# Substitutions at the interface of a nanobody with YraA

## The starting design

The starting design was a nanobody (VHH) modelled with all three CDR loops against the putative cysteine protease YraA from Pseudomonadota.

Target sequence: MPSIDNAKIVIVATDGFEQSELTTPQKQLAEAGATVHVASPDGSNIKGWDKDHWGDETKADLKIEDIDVATYDAMVLPGGQINPDVLRADADVVQKIKDFAATGKTLAAICHAPWLLIEADLVRGKRLTSYNSIRTDLKNAGAEVVDEEVAQDGNLITSRNPGDLDAFCKTIVEAVSASRDKAAA

Starting nanobody: EVQVVESGGGLVQPGGSLRLSCAASGFAAGGFIIYIGWYRQAPGNQHERVAIIFRAGFAYYPDSVKGRFTISRDNAKNTGYLQMNSLKSEDTAVYYCATLIYERGKPAREYWGQGTQVTVSS

Here is the predicted structure of the unmutated complex.
């Protein structure tokens, strides 16, 4: 897996994120060389959801409103049934995702997190995947929906569930590495 | 202020059925219930969640009640239901409804009802 030394990656989440869908990217992207920040709505620490019960607390590094989109090489949106369902109701969070998408840099979403992409109007005409139960939502929003471990369409990377996390993270590292090589030229 | 009210408890014979209701009210317009959960506690036992249902309708149950209990929700009424069938003496407990509620501009918060007694006895 290529190195992404000095890359900056922001994970955007609130309480009820699928536990591994935050912690695995946090670990693997950091192991690949990135500085990984967690942004929460008010900057407070957030608690994960693990299958059918509350999981572990994760430290937040900043408020979502304080994200400077120009300084991050990627934004990662973990899933869970609680986390993206709450965030998609917050217009300021949705706007921050739109602002990041406008930079053209890597935007990655897994599981139920593509609900956020729908709210941000980022899925029309895009080839993507998601957790199986929200694929009709994506299709109705104009996406070309597939059932694949990872779908990549330009800067948009999507995956289905925790079983896809290794491929999800590998694809993010490759996309960030490629993007940084072009910027250096 | 947010209120959560359970109803439907009572005395029932083994093998019988009960239907519990959980109504949430008093949260701001535009708010919604993220999940509805049912918990029970019998004298001398640990607190146990027996069902949870999310806004999109996904429900989860522990093995102790799976196949006998069914949780449902009516999002328009902000109400959840627990259908309890094939009741056993070991289901005797106080049953609590807990709701995780989103309100605009606030962190999501969990609100609990006062509990309703379910007694399964011949």
């Amino acid at each position: 897996m290529p190195s992404i030394d000095n890359a900056k990656i922001v994970i955007v989440a609130t309480d009820g994120f699928e536990q591994s869908e935050l912690t695995t990217p946090q670990k693997q992207l950091a192991e690949a060389g990135a500085t990984v920040h967690v942004a929460s709505p008010d900057g407070s620490n957030i608690k994960g959801w693990d299958k059918d019960h509350w999981g572990d607390e994760t430290k937040a590094d900043l408020k979502i409103e304080d994200i400077d989109v120009a300084t991050y090489d990627a934004m990662v949106l973990p899933g869970g049934q609680i986390n993206p369902d709450v965030l998609r109701a917050d217009a300021d969070v949705v706007q921050k995702i739109k602002d990041f998408a406008a930079t053209g840099k890597t935007l990655a979403a897994i599981c139920h997190a593509p609900w956020l992409l729908i709210e941000a109007d980022l899925v029309r005409g895009k080839r993507l995947t998601s957790y199986n139960s929200i694929r009709t939502d994506l299709k109705n929003a104009g996406a070309e929906v597939v059932d694949e471990e990872v779908a990549q369409d330009g800067n948009l990377i999507t995956s289905r569930n925790p079983g896809d996390l290794d491929a999800f993270c590998k694809t993010i590292v490759e996309a960030v590495s490629a993007s940084r090589d072009k910027a250096a030229a | 202020e947010v209120q959560v009210v359970e109803s439907g408890g009572g005395l029932v014979q083994p093998g019988g059925s009960l239907r519990l209701s959980c109504a949430a009210s008093g949260f701001a317009a535009g708010g919604f219930i993220i999940y509805i959960g049912w918990y029970r506690q019998a004298p001398g036992n640990q607190h146990e969640r027996v069902a949870i249902i999310f806004r999109a309708g996904f429900a989860y149950y522990p093995d102790s009640v799976k196949g006998r209990f069914t949780i449902s929700r009516d999002n328009a009424k902000n109400t959840g239901y627990l259908q309890m069938n094939s009741l056993k003496s070991e289901d005797t407990a106080v049953y609590y409804c807990a709701t995780l509620i989103y309100e605009r501009g606030k962190p999501a918060r969990e609100y609990w009802g006062q509990g309703t007694q379910v007694t399964v006895s011949s």

Residues are numbered sequentially along each chain, without an antibody scheme. In CDR1 and CDR3, Phe32, Ile34, Tyr35, Leu100 and Tyr102 covered a hydrophobic target surface formed by Trp49 and Trp54 in strands and the helical residues Ile82, Val86 and Ala89. CDR2 shared this surface and extended to the target's more polar Gln81, Asp85 and Ser133, while framework Arg49 formed a salt bridge with target Asp52. All structures and effects described here came from computation, and none was measured experimentally.

## The tryptophan surface

The first mutant combined Gly31 to Ser with Tyr35 to Met and was predicted to be neutral. Neither residue at position 31 made steady contact. Methionine still touched target Trp49 but gave up the tyrosine's packing on Trp54 and Ile82 and its hydrogen bond to Trp54, suggesting that these were dispensable here. The starting design remained the running best.

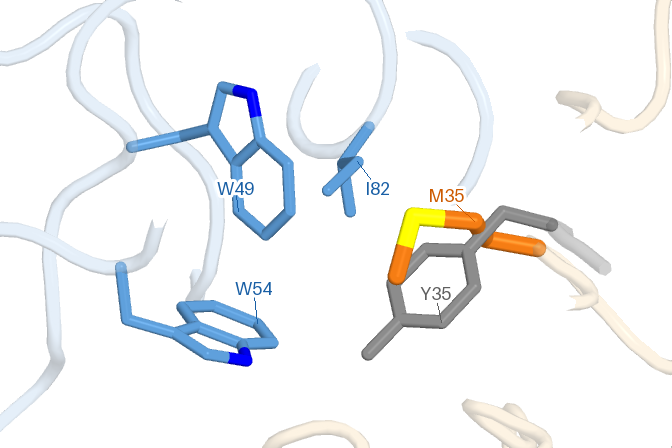
Tyr35 to Met, with the old side chain in gray, the new one in orange, and target Trp49, Trp54 and Ile82 in blue. Dashes in these pictures mark polar contacts in a single prediction; the description keeps to bonds found in a majority of the models.

Pairing Ala56 to Tyr in CDR2 with Leu100 to Tyr in CDR3 also left the ranking about the same. Tyr56 rested on target Trp115 as alanine had, and Tyr100 kept target Trp54 but lost Ile82. The larger rings found no new partners, and neither was carried forward.

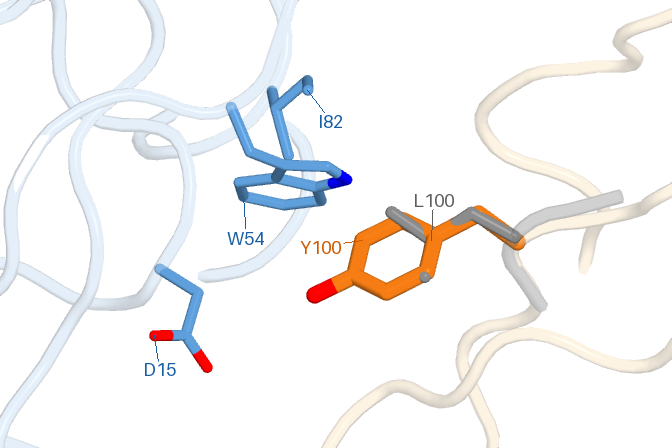
Leu100 to Tyr, with target Asp15, Trp54 and Ile82.

## The polar contacts of CDR2

With Phe58 to Glu, the modelled interface improved greatly. Phenylalanine had only packed against target Gln81 and Ser133. Glutamate preserved that packing, reached Tyr131 and formed hydrogen bonds to Gln81, His112 and Ser133. Its carboxylate probably suited this patch because it could accept hydrogen bonds that a phenyl ring could not. This mutant became the running best.

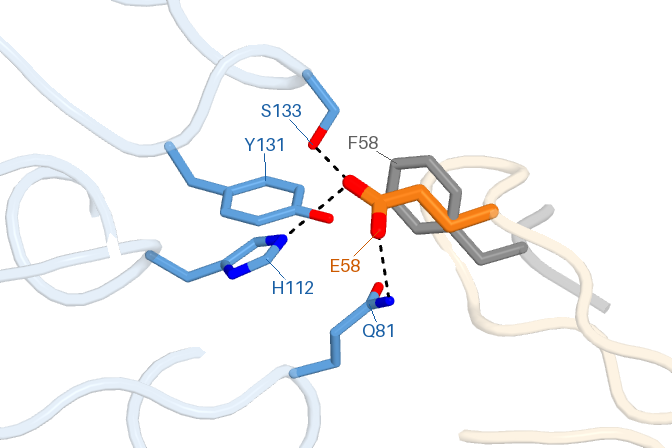
Phe58 to Glu, with target Gln81, His112, Tyr131 and Ser133.

Substituting Arg55 to Leu sharply decreased predicted affinity. Arginine had formed a salt bridge with target Asp85, despite lying near the positive charge of target Arg88. Leucine cannot supply that pairing, which may explain the decline, but the mutant could not be placed reliably enough to interpret its contacts.

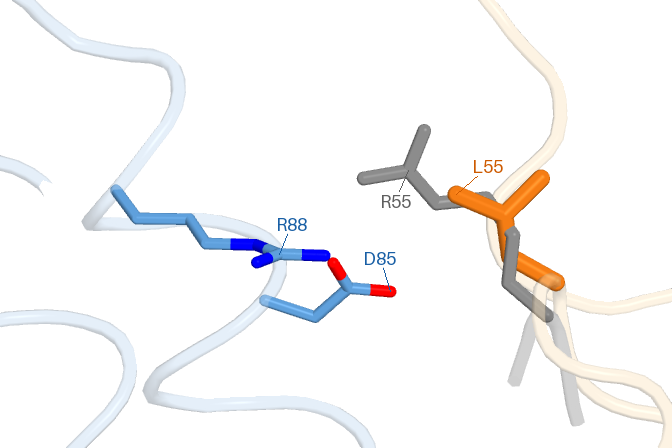
Arg55 to Leu, with target Asp85 and Arg88.

## The hydrophobic surface and its charged rim

The Tyr35 to Val mutant ranked lower than the running best, in which this CDR1 tyrosine lay against target Trp49 and Ile82. Valine reached only Ile82, and binder Glu58 also lost contact with target Tyr131. Since the tolerated methionine had kept Trp49, a side chain long enough to reach that indole appeared to matter.

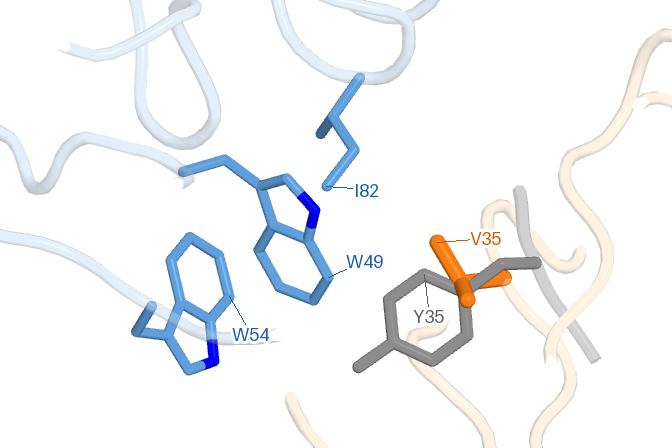
Tyr35 to Val, with target Trp49, Trp54 and Ile82.

In CDR3, Ala108 to Leu produced a large increase in predicted affinity. Alanine had made no consistent contact, whereas leucine extended to target Val86. Burial of more nonpolar surface was the likely benefit, and it came even though binder Glu58 no longer touched target Tyr131. Leu108 joined Glu58 in the running best.

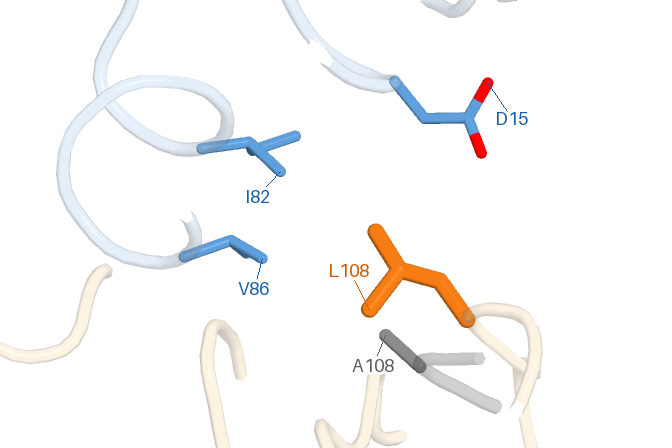
Ala108 to Leu, with target Asp15, Ile82 and Val86.

The CDR1 substitution Phe32 to Trp was predicted to be deleterious. Tryptophan kept the contact with target Ala89 and added packing and a hydrogen bond to Asp85. However, binder Ile34 separated from target Val86, and binder Leu100 from target Trp54. The bulkier ring may have gained its contacts at the expense of the surrounding fit.

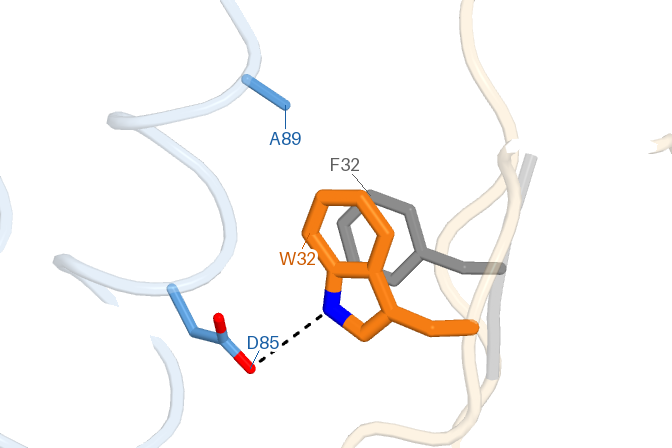
Phe32 to Trp, with target Asp85 and Ala89.

When Phe32 to Ile was combined with Arg55 to Glu, the modelled interface deteriorated. Isoleucine only grazed target Ala89. The charge reversal exchanged a salt bridge with target Asp85 for one with target Arg88, while placing the new carboxylate beside the negative Asp85. Either substitution could have been responsible, and both were discarded.

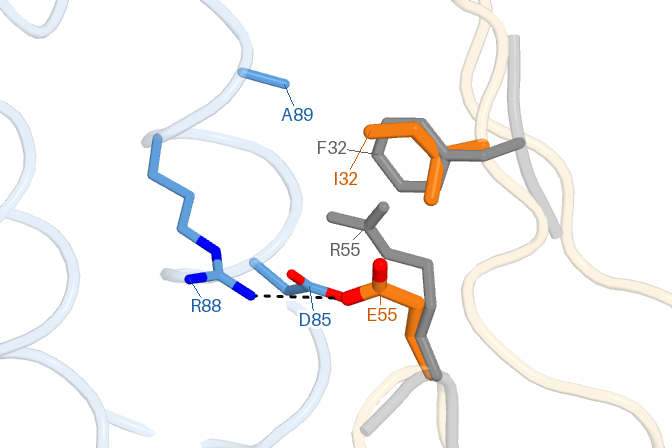
Arg55 to Glu and Phe32 to Ile, with target Asp85, Arg88 and Ala89.

Leu100 to Tyr, now made alone, ranked far lower. Both side chains packed against target Trp54 and Ile82, so the contacts did not explain the result. The same substitution had been tolerated alongside Tyr56 in the starting design, which suggested that its cost depended on the rest of the nanobody.

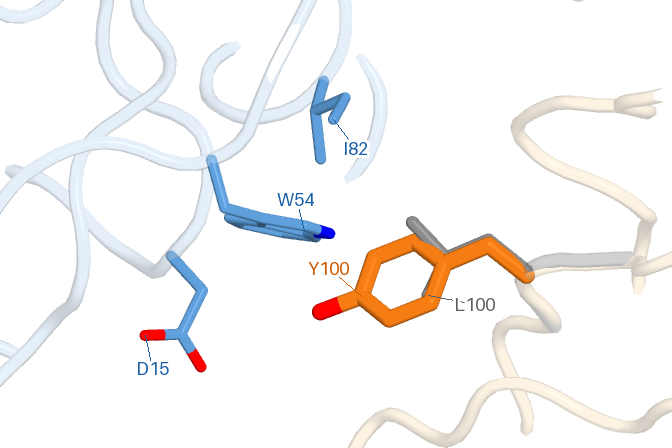
Leu100 to Tyr, with target Asp15, Trp54 and Ile82.

A mutant carrying Phe32 to Ile and Leu108 to Lys showed a steep decrease in predicted affinity. Position 32 lost its hold on target Ala89. Lysine still lay against target Val86 and added a hydrogen bond to Thr14 and a salt bridge with Asp15. Such bonds may not repay the cost of removing a charged group from water, although the two substitutions could not be judged separately.

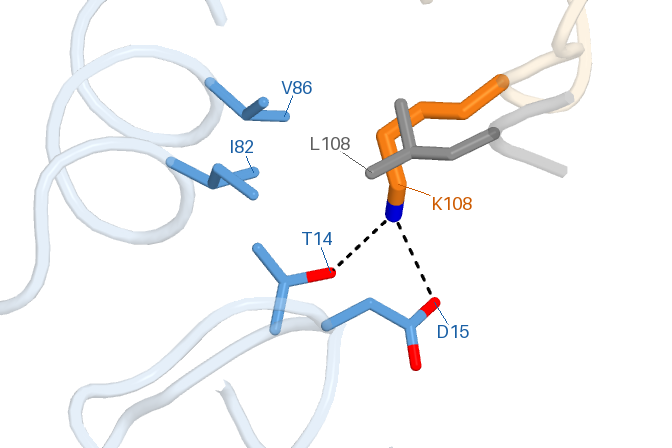
Leu108 to Lys, with target Thr14, Asp15, Ile82 and Val86.

Shortening Ile52 to Val in CDR2 caused the modelled interface to deteriorate. Isoleucine had rested on target Trp49, whereas valine, one carbon smaller, had no stable partner. Binder Glu58 regained target Tyr131, but apparently this did not compensate. As at position 35, a lower rank accompanied withdrawal from Trp49.

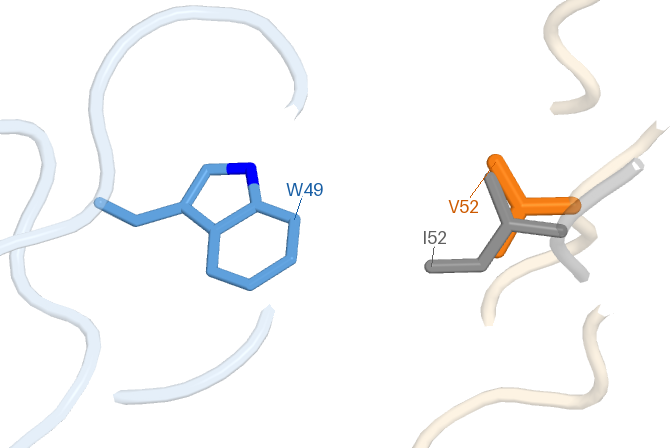
Ile52 to Val, with target Trp49.

Together, Phe32 to Ile and Tyr102 to Met were predicted to be deleterious. Both aromatic residues had touched target Ala89 and neither replacement did, although Met102 in CDR3 retained target Val86. Uncovering Ala89 was a plausible cause, but the loss could not be assigned to one substitution.

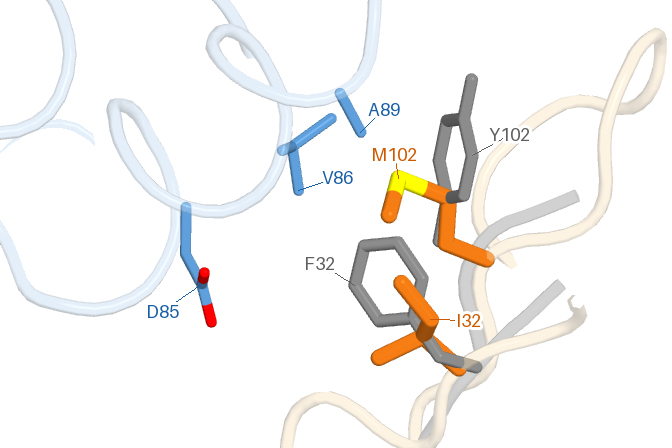
Tyr102 to Met and Phe32 to Ile, with target Asp85, Val86 and Ala89.

## Around target Gln81, Ile82 and Trp49

Changing Glu58 to His gave a mutant that ranked far below the running best. Histidine preserved the packing on target Gln81 and Ser133 and the hydrogen bond to Ser133, but not the bonds to Gln81 and His112. Taken with the original phenylalanine, this implied that the fuller hydrogen-bond network, perhaps helped by the negative charge, mattered more than filling the space.

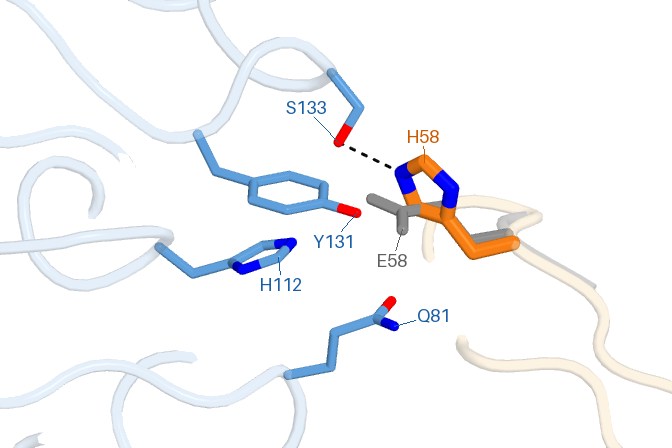
Glu58 to His, with target Gln81, His112, Tyr131 and Ser133.

Ile34 to Thr with Leu100 to Ala left predicted affinity essentially unchanged. Threonine kept target Ile82 but lost Val86, and alanine relinquished both Trp54 and Ile82. Meanwhile, binder Tyr35 gained target Trp54, and binder Leu108 shifted from target Val86 to Asp15 and Trp54. These neighbours may have compensated for the smaller side chains. The pair was not adopted.

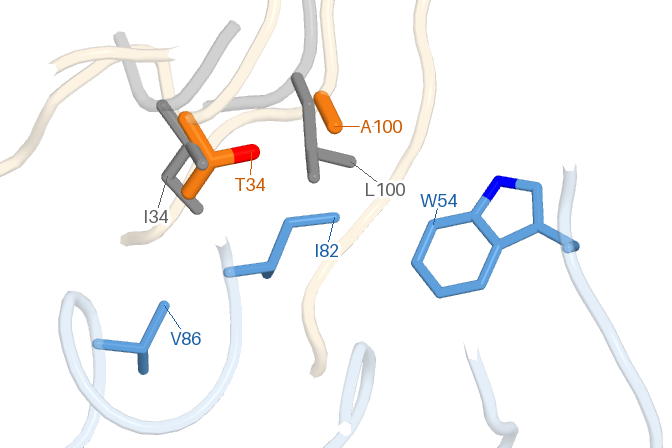
Ile34 to Thr and Leu100 to Ala, with target Trp54, Ile82 and Val86.

When Ile34 to Thr was combined with Ile52 to Arg, the modelled interface improved. Arginine maintained the packing on target Trp49 and added a hydrogen bond to the backbone of target Asp52. Thr34 lost target Ile82 and only brushed Val86, and binder Tyr102 left target Ala89. Arginine's long aliphatic stem and polar tip offered a plausible explanation, but it was never tested alone. Both substitutions entered the running best.

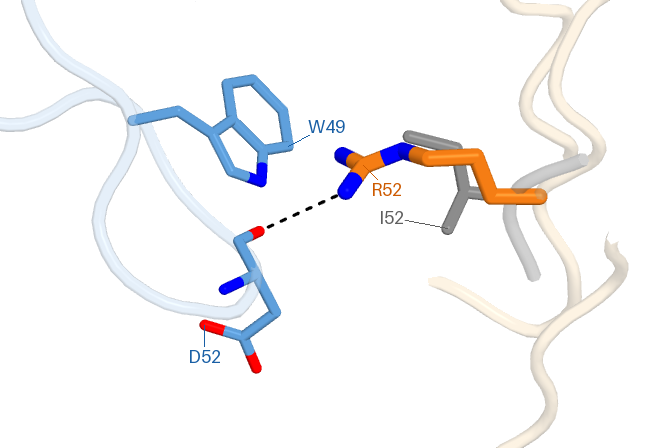
Ile52 to Arg, with target Trp49 and Asp52.

The CDR2 substitution Phe54 to Asp was predicted to be strongly deleterious. The phenyl ring had covered target Gln81 and Ile82. Aspartate touched only Gln81, and binder Glu58 lost its own packing on that residue. A short, charged side chain was probably a poor match for the nonpolar Ile82, and Phe54 was retained.

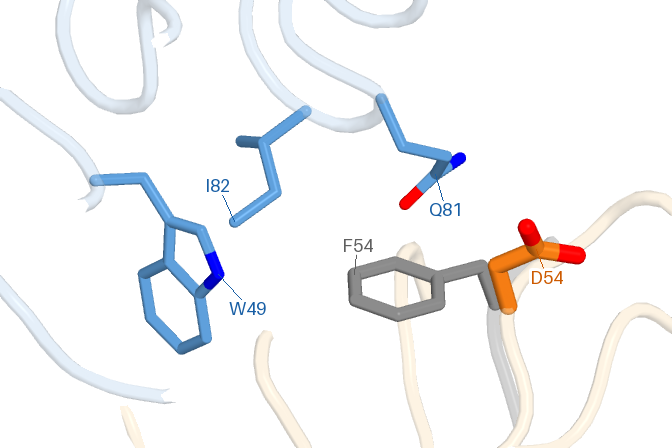
Phe54 to Asp, with target Trp49, Gln81 and Ile82.

## The interface as a whole

The best design overall carried Ile34 to Thr, Ile52 to Arg, Phe58 to Glu and Ala108 to Leu. It ranked far higher than the starting design, and its interface was predicted with confidence.

Final nanobody: EVQVVESGGGLVQPGGSLRLSCAASGFAAGGFITYIGWYRQAPGNQHERVARIFRAGEAYYPDSVKGRFTISRDNAKNTGYLQMNSLKSEDTAVYYCATLIYERGKPLREYWGQGTQVTVSS

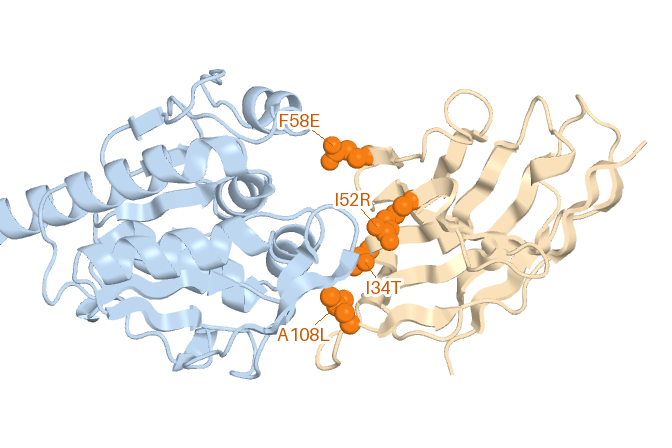
The whole final complex, with the target in pale blue, the binder in pale orange and the side chains that differ from the start as orange spheres.

The predictions favored a binder that matched each patch of YraA with its own chemistry. On the polar side, this meant glutamate at position 58 for target Gln81, His112 and Ser133, and arginine at 55 for target Asp85. On the hydrophobic side, it meant phenylalanine at 54 over target Ile82, leucine at 108 against Val86 and phenylalanine at 32 on Ala89. Positions 35 and 52 fared best with side chains long enough to reach target Trp49: tyrosine or methionine at 35, and arginine at 52 when accompanied by Thr34. Binder Arg49 and Arg104 formed salt bridges with target Asp52 and Asp90, respectively, but their contributions were untested.

The predictions disfavored valine at 35 or 52, aspartate at 54, removal of the positive charge at 55 and tryptophan at 32. Position 100 tolerated alanine alongside Thr34, but tyrosine there was costly in the design carrying Glu58 and Leu108. Additional hydrogen bonds or salt bridges did not by themselves ensure a higher rank, and had to be weighed against the packing lost around them.